Our target is a bacteriocin from Paenibacillaceae: MLKKSMVGVIAALTLAMGSQAMAAEEIQTKGKVELVNSKVSPFAVENVGGGTWDYGTKNSGSQKHCWSHYNHPENYHSSTAKVGSSTDKAYADAGEYSKADAYGPKDKTGYAYWDNEATPPK

We start from this minibinder of 64 residues: ENLVLKIISKHPELYKAFLERAERFYANGIDMSAKKEDGKEKLIMEAYKDGNKVLTMGFEEDDN

Predicted structure:
């Protein structure tokens, strides 16, 4: 894990760069990122697994808010956010954002996850 | 504007990481903005390819 919060987050996602040559990124079905707790609170919006992933952390007082919002245009999908032991998982229909939002202590590490295919209730 | 340069000089590695990622998306345009929100300085960096936004990265400085 990189010591730089934003660089560490970005390095964990670098595997996506190969997708444009071989469409390999569209084959990936899930992923995650560790949002390292340092002097900065990172956030990003990027394309992964054929969908759009909006994630990050923000501190307010002693609380950390971690979000993981994901939108896949073709599949029922999910996303997950964690701060310490606090976990939130959300699901959404194709074309809508699944909006996971977790809240926990400021000094805990945040994690964000996406999954481009979830099993809907029928 | 001066706030963008101030933040970048404090965190050059984060700016470099954005540029490297933007290059992988074949970006040919960059826009950066900064603001103070809830007493914290925030930088937003956006990359475009042919007028389409392909990447947003940013960070907010935590309180001292």
């Amino acid at each position: 894990m990189l010591k730089k919060s934003m660089v560490g987050v970005i390095a964990a996602l670098t595997l996506a760069m190969g997708s444009q040559a071989m469409a390999a990124e569209e084959i990936q079905t899930k992923g995650k990122v560790e949002l390292v707790n340092s002097k900065v609170s990172p956030f990003a919006v990027e394309n992964v697994g054929g969908g759009t992933w909006d994630y990050g952390t923000k501190n307010s007082g002693s609380q950390k808010h971690c979000w993981s919002h994901y939108n896949h245009p073709e599949n029922y999908h999910s996303s997950t956010a964690k701060v310490g032991s606090s976990t939130d998982k959300a699901y959404a229909d194709a074309g809508e954002y699944s909006k996971a939002d977790a809240y926990g202590p400021k000094d805990k590490t945040g994690y964000a996850y996406w999954d481009n295919e979830a099993t809907p209730p029928k | 504007e001066n706030l963008v340069l101030k933040i970048i000089s404090k965190h050059p590695e984060l700016y470099k990481a954005f540029l490297e990622r933007a290059e992988r998306f074949y970006a040919n345009g960059i826009d950066m903005s900064a603001k103070k929100e809830d007493g914290k300085e925030k930088l937003i960096m956006e990359a475009y390819k042919d007028g389409n936004k392909v990447l947003t990265m940013g960070f907010e400085e935590d309180d001292n």

The site centres on a strand of the target. The binder's third strand pairs with it through backbone hydrogen bonds, joining binder Thr56, Gly58 and Glu60 to target Val45, Phe43 and Ser41. Around this seam, binder side chains rest against the target's Val40, Phe43 and Glu46. Nothing here comes from an experiment: the structures and all effects on binding are a model's predictions.

We begin in the binder's second helix. Here's my read on Arg21→Lys: a predicted gain in affinity. The arginine lies against target Ile10 and Leu13 and forms a salt bridge with target Glu46. In a shifted pose, the lysine gives up the hydrophobic contacts, keeps the salt bridge and nestles against Glu46. I infer that the shorter positive side chain suits this acidic partner better. This mutant becomes the running best, on which we build.

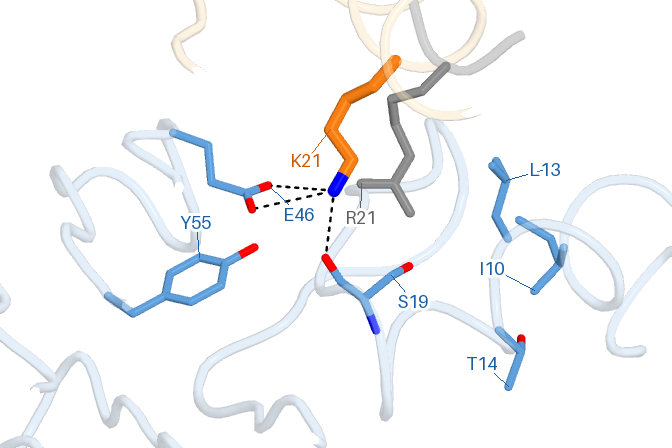
Arg21→Lys, with the old side chain gray, the new one orange, and target residues including Ile10, Leu13 and Glu46 blue. These views use one predicted model apiece and draw its polar contacts as dashes; some don't hold up in repeat predictions, and the text doesn't count them.

Under the combination of Phe25→His, Val54→Pro and Asp62→Asn, interaction with the target is predicted to be favoured. In the second helix, Phe25 only grazes target Glu46 and Asn47, whereas histidine sits against both and hydrogen-bonds to Glu46. In the loop before the third strand, Pro54 turns a faint touch on Asn47 into packing and a backbone hydrogen bond.

Beyond that strand's other end, Asn62 keeps the aspartate's contacts and adds hydrogen bonds to the backbone of target Ser38 and Val40, which makes sense because an amide can donate where a carboxylate cannot. Any of these could help, and we can't divide the credit. All three changes carry forward.

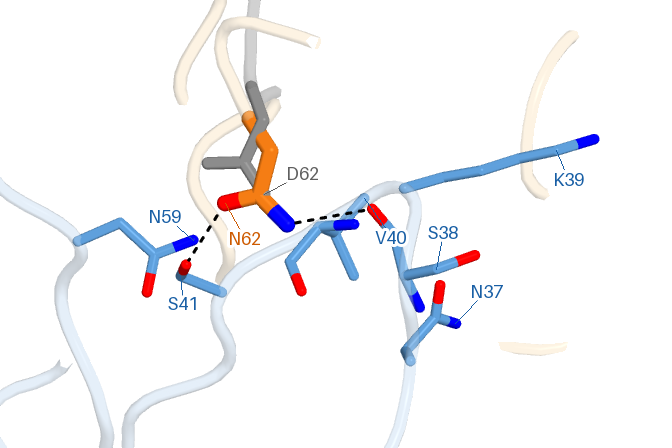
Asp62→Asn beside target Ser38, Lys39, Val40, Ser41 and Asn59, with the old binder laid onto the new pose.

It would seem that Ile30→Leu leaves predicted affinity about where it was. This position in the binder's first strand has no stable partner, and leucine merely brushes target Met6. Trading one hydrophobic isomer for another offers little here, so we keep isoleucine.

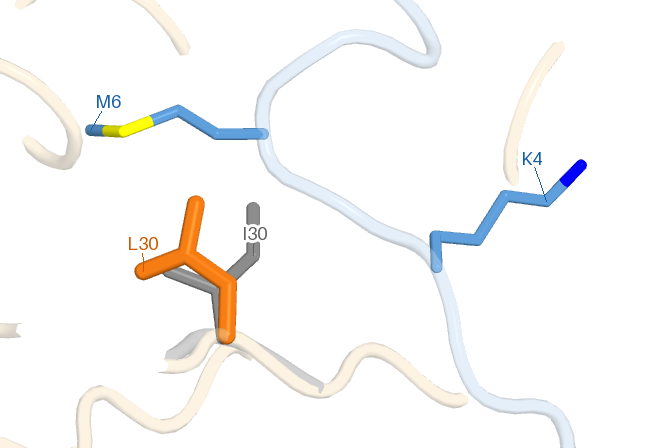
Ile30→Leu near target Lys4 and Met6, with the old binder overlaid on the new pose.

With Ala27→Leu, Asn62→Gln and Asn64→His in place, predicted binding falls sharply. All are in binder loops, and positions 27 and 64 have no lasting target contact before or after. Gln62 retains most of the asparagine's contacts but loses the hydrogen bond to target Asn59. As the pose moves, binder His25 also loses its bond to target Glu46 and its packing against Asn47. Glutamine's extra methylene may spoil a close fit, though this mutant doesn't isolate it. We keep none of the three.

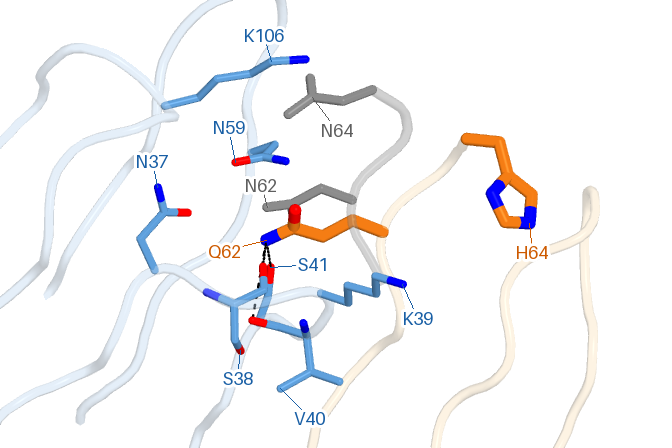
Asn62→Gln and Asn64→His, with target Asn37 through Ser41, Asn59 and Lys106.

What Glu13→Asp, Tyr26→His and Ala34→Leu together do to modelled binding is essentially nothing. Shortening residue 13 in the second helix removes a glancing touch on target Asn37. Loop residue 26 exchanges packing against target Met22 for a hydrogen bond to target Glu25, and first-strand residue 34 stays out of contact. Binder Lys42 also comes near the like-charged target Lys58. These effects may cancel, or each may be small. The running best stands.

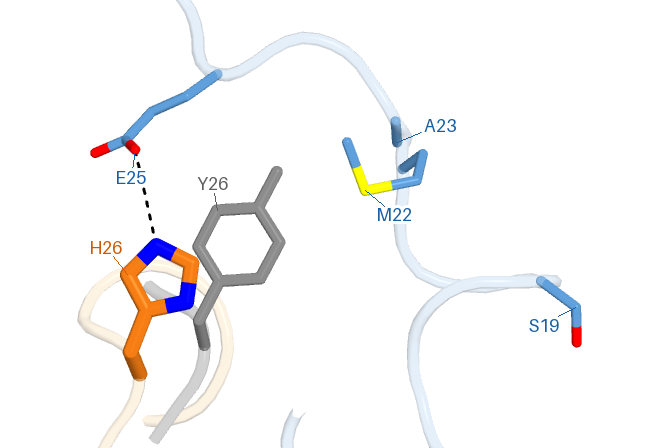
Tyr26→His among target Ser19, Met22, Ala23 and Glu25.

The Ser33→Gly mutant is predicted to bind much like the running best. Neither residue holds on to the target from this first-strand position. Glycine usually makes a strand more flexible, but no cost shows up here, and serine stays.

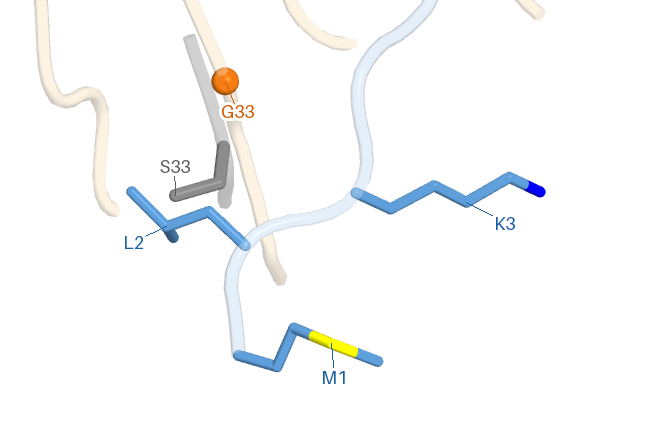
Ser33→Gly, with target Met1, Leu2 and Lys3.

Here's my read on Gly29→Ile, Met32→Ile and Gly58→Met: a large predicted loss in affinity. In the first strand, residue 29 remains out of contact and Ile32 just reaches target Ile10. Position 58, however, is in the middle of the seam. Methionine keeps the backbone bond to target Phe43 and puts a side chain against that residue, while binder Lys42 and Ile44 lose their packing there. I suspect crowding, though three simultaneous changes can't establish it. We drop them all.

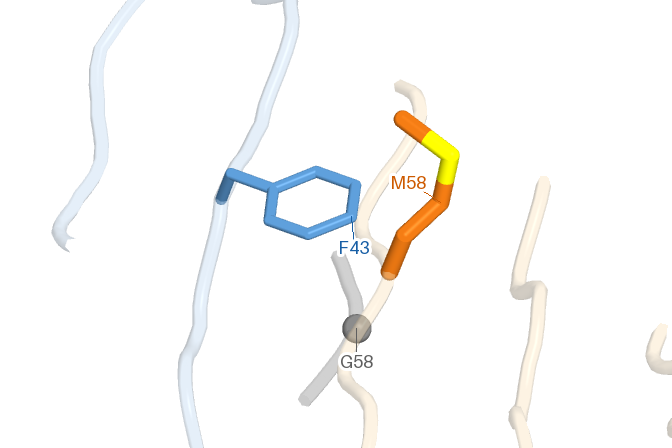
Gly58→Met beside target Phe43.

Under Glu23→Asp, interaction with the target is expected to be largely unaffected. The glutamate, in the second helix, has no regular partner, and the aspartate only skims target Val7 and Gly8. The charge is the same and the contact marginal, which probably explains the tie. We retain glutamate.

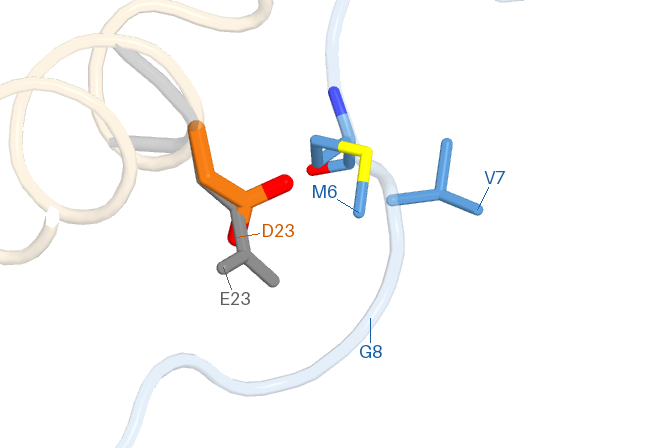
Glu23→Asp near target Met6, Val7 and Gly8, with the old binder laid onto the new pose.

Tyr26→Leu would seem to leave computed affinity unchanged. The tyrosine leans on target Met22 from its loop, and leucine finds nothing stable to replace that. Histidine also gave up this contact with no net cost, so Met22 looks dispensable. We continue with tyrosine.

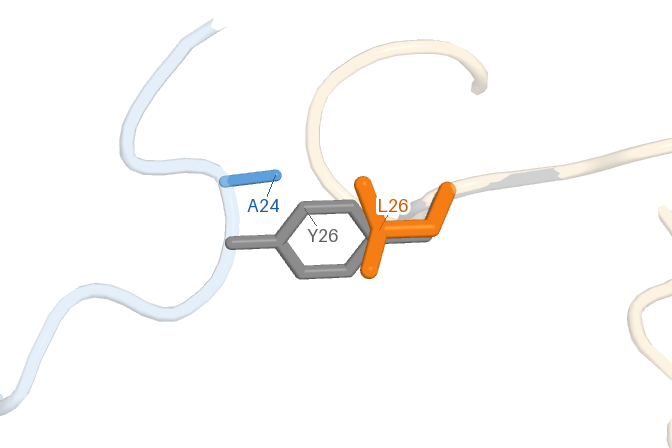
Tyr26→Leu near target Ala24, with the old binder superimposed on the new pose.

With Gly58→Ala in place, predicted binding drops steeply. Now we have position 58 alone, and the only addition is a methyl group. The backbone bond to target Phe43 survives, and alanine presses against that residue. The pose shifts: binder Phe59 picks up target Pro42, but binder Ile44 comes off Phe43 and binder His25 off target Asn47. Taking alanine and methionine together, I infer that Phe43 needs the space glycine leaves open. A new contact can cost more than it brings, and we keep glycine.

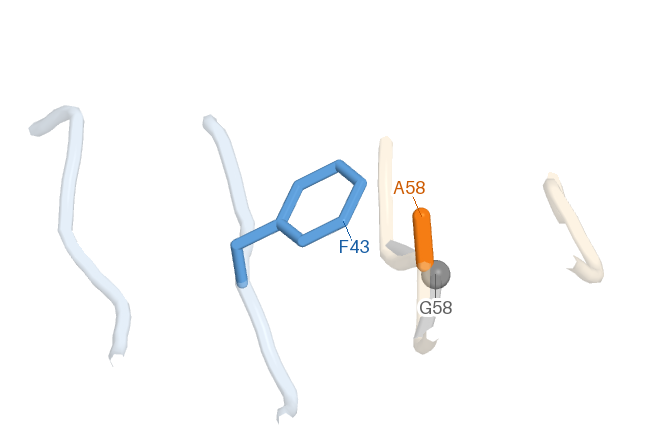
Gly58→Ala beside target Phe43, with the old binder laid onto the new pose.

What Glu61→Met does to predicted binding, relative to the running best, is reduce it. Both residues only graze target Lys39 and Val40 from the third strand, so the local contacts don't explain this. At the far end of the seam, binder His25 loses its hydrogen bond to target Glu46 and its packing against Asn47, and binder Pro54 loses its backbone bond to Asn47. Binder Tyr26 and Lys53 bond to Asn47 instead, and Thr56 settles against target Val45, apparently without making up the difference. Glutamate stays.

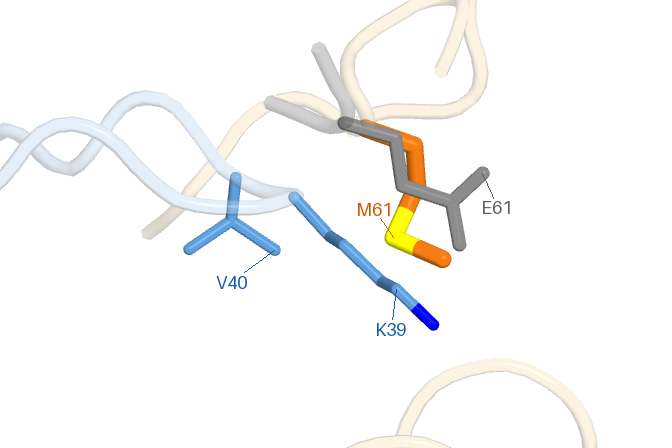
Glu61→Met near target Lys39 and Val40, with the old binder overlaid on the new pose.

The mutant carrying Ala27→Phe, Ile30→Tyr and Thr56→Gln is predicted to be a much weaker binder than the running best. Loop position 27 and first-strand position 30 remain unengaged, and Gln56 preserves the backbone bond to target Val45. Yet binder His25 again loses its bond to target Glu46 and its packing against Asn47. Threonine's branched side chain favours strands, so replacing it may loosen the seam, but the new aromatics could also be responsible. We leave these changes behind.

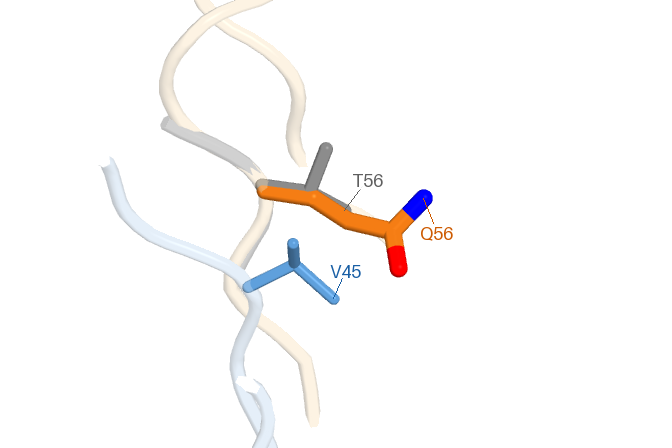
Thr56→Gln beside target Val45, with the old binder laid onto the new pose.

My read on Lys42→Val is probably no real difference in predicted affinity. From the binder's second strand, either side chain rests against target Phe43. That suggests lysine contributes through its hydrocarbon stem and its charge is optional. With nothing gained, lysine remains.

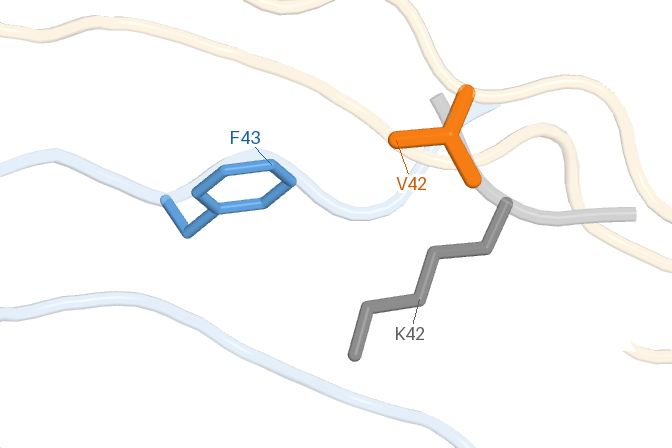
Lys42→Val beside target Phe43.

Under Gly29→Glu, the modelled interaction is about as favourable as before. The glycine has no settled contact, while glutamate lightly touches target Lys3, Lys4 and Met6. In the altered pose, binder Val4 meets target Leu2, and binder Ile30 gains packing and a backbone bond with target Lys4. These additions at the target's amino terminus seem to bring no net benefit, and we don't adopt the change.

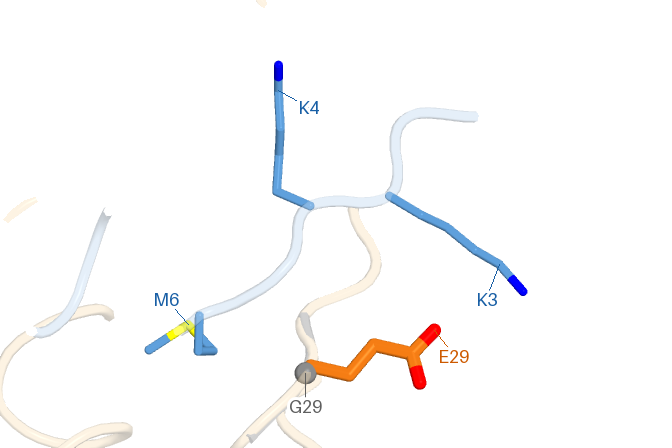
Gly29→Glu near target Lys3, Lys4 and Met6, with the old binder superimposed on the new pose.

It would seem that Ile44→Thr leaves predicted affinity where it was. Isoleucine packs against target Phe43 from the second strand, and the smaller, more polar threonine hardly reaches it. This refines our view of position 58: weakened Ile44 packing alone is unlikely to explain those large losses. We keep isoleucine.

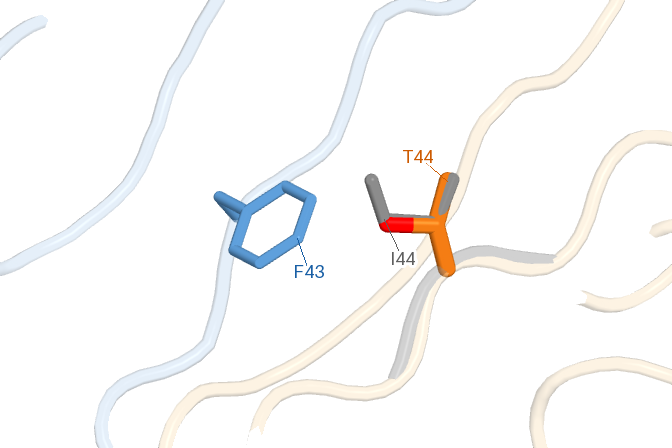
Ile44→Thr beside target Phe43, with the old binder laid onto the new pose.

With Lys35→Glu in place, computed binding stays level. This reverses a charge in the first strand, where neither residue engages the target. Elsewhere, binder Leu19 and Ile30 come to rest on target Leu13 and Ile10, again with no evident reward for contacts near that terminus. The running best is unchanged.

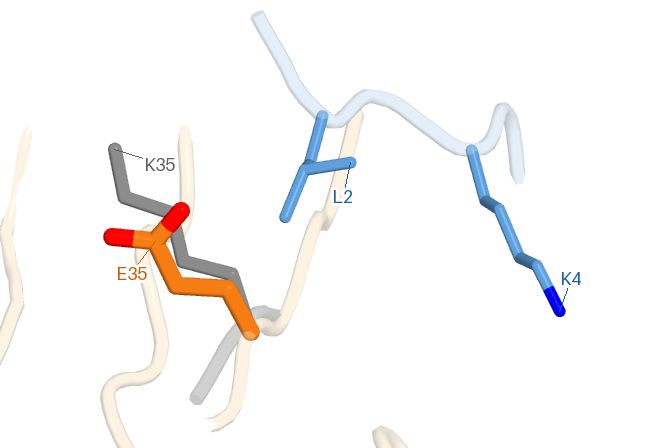
Lys35→Glu, with target Leu2 and Lys4.

What Leu14→Met does to predicted binding is improve it. Both side chains reach from the second helix to target Val40, so there is no new partner to explain the gain. My inference is that methionine, unbranched and more flexible, fits the valine more comfortably. We carry Met14 into the new running best.

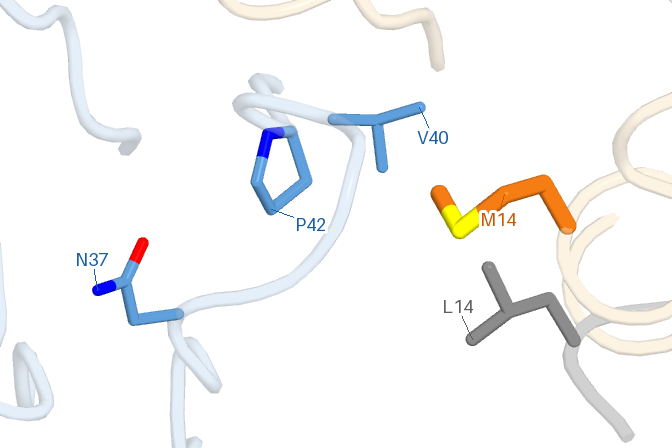
Leu14→Met among target Asn37, Val40 and Pro42.

The Ile30→Leu mutant, now made with Met14 present, is no different to speak of in predicted binding. Neither isomer has a steady hold on the target. At the binder's tail, Asn64 gains a hydrogen bond to target Asn37 while Asn62 loses its bond to target Asn59, possibly an even trade. Isoleucine stays again.

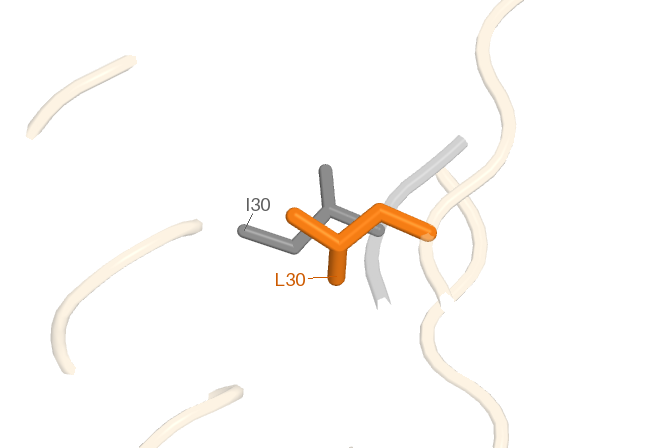
Ile30→Leu, with no target residue close enough to be drawn.

Here's my read on Gly29→Glu, Ile30→Leu and Met32→Phe together: no real difference in expected affinity. None of the original first-strand residues has a stable contact. Afterwards Glu29 still has none, Leu30 brushes target Met6 and Ile10, and Phe32 grazes target Lys3. Such light touches appear to add little, and we set the mutant aside.

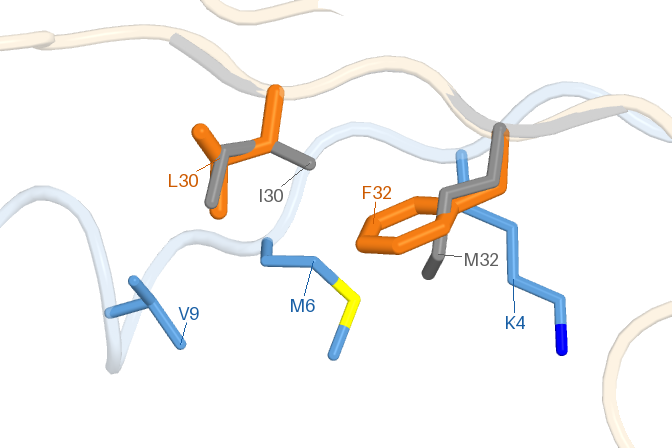
Ile30→Leu and Met32→Phe near target Lys4, Met6 and Val9, with the old binder laid onto the new pose.

The best design overall therefore carries Leu14→Met, Arg21→Lys, Phe25→His, Val54→Pro and Asp62→Asn. It is predicted to bind far better than the start, and its interface is modelled with confidence.

Here is its sequence: ENLVLKIISKHPEMYKAFLEKAERHYANGIDMSAKKEDGKEKLIMEAYKDGNKPLTMGFEENDN

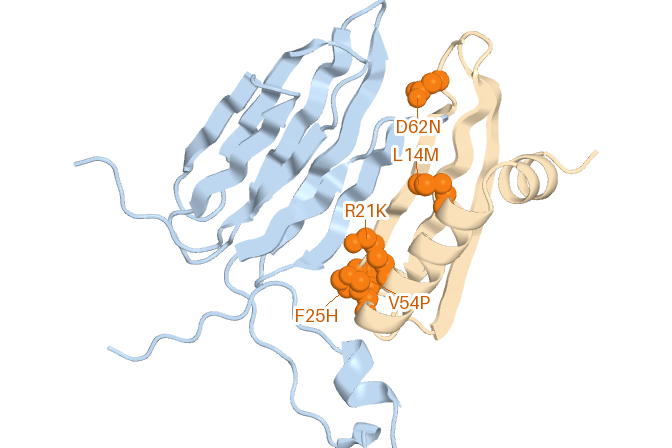
The whole final complex, with the target pale blue, the binder pale orange and side chains that differ from the start as orange spheres.

So what does this target want? The predictions favour a binder strand whose positions 56, 58 and 60 pair with target Val45, Phe43 and Ser41, with glycine at 58, apparently to leave room for Phe43. In the final model, binder Glu60 also forms a salt bridge with target Lys58. Against target Val40, they favour a flexible hydrophobic methionine at binder position 14, alongside His11 and Phe59. Facing target Glu46, they prefer lysine to arginine at 21.

They also favour securing both ends of the seam, with binder His25 and Pro54 at target Glu46 and Asn47, and the short amide of binder Asn62 at target Ser38 through Ser41, although those three earn their place as a group. Binder positions 42 and 44 tolerate valine and threonine respectively, and extra contacts near the target's amino terminus bring no predicted gain. Above all, the predictions argue against adding a side chain at 58. They also disfavour methionine at 61, and advise caution with glutamine at 56 or 62 and with anything that pulls binder His25 away from its partners.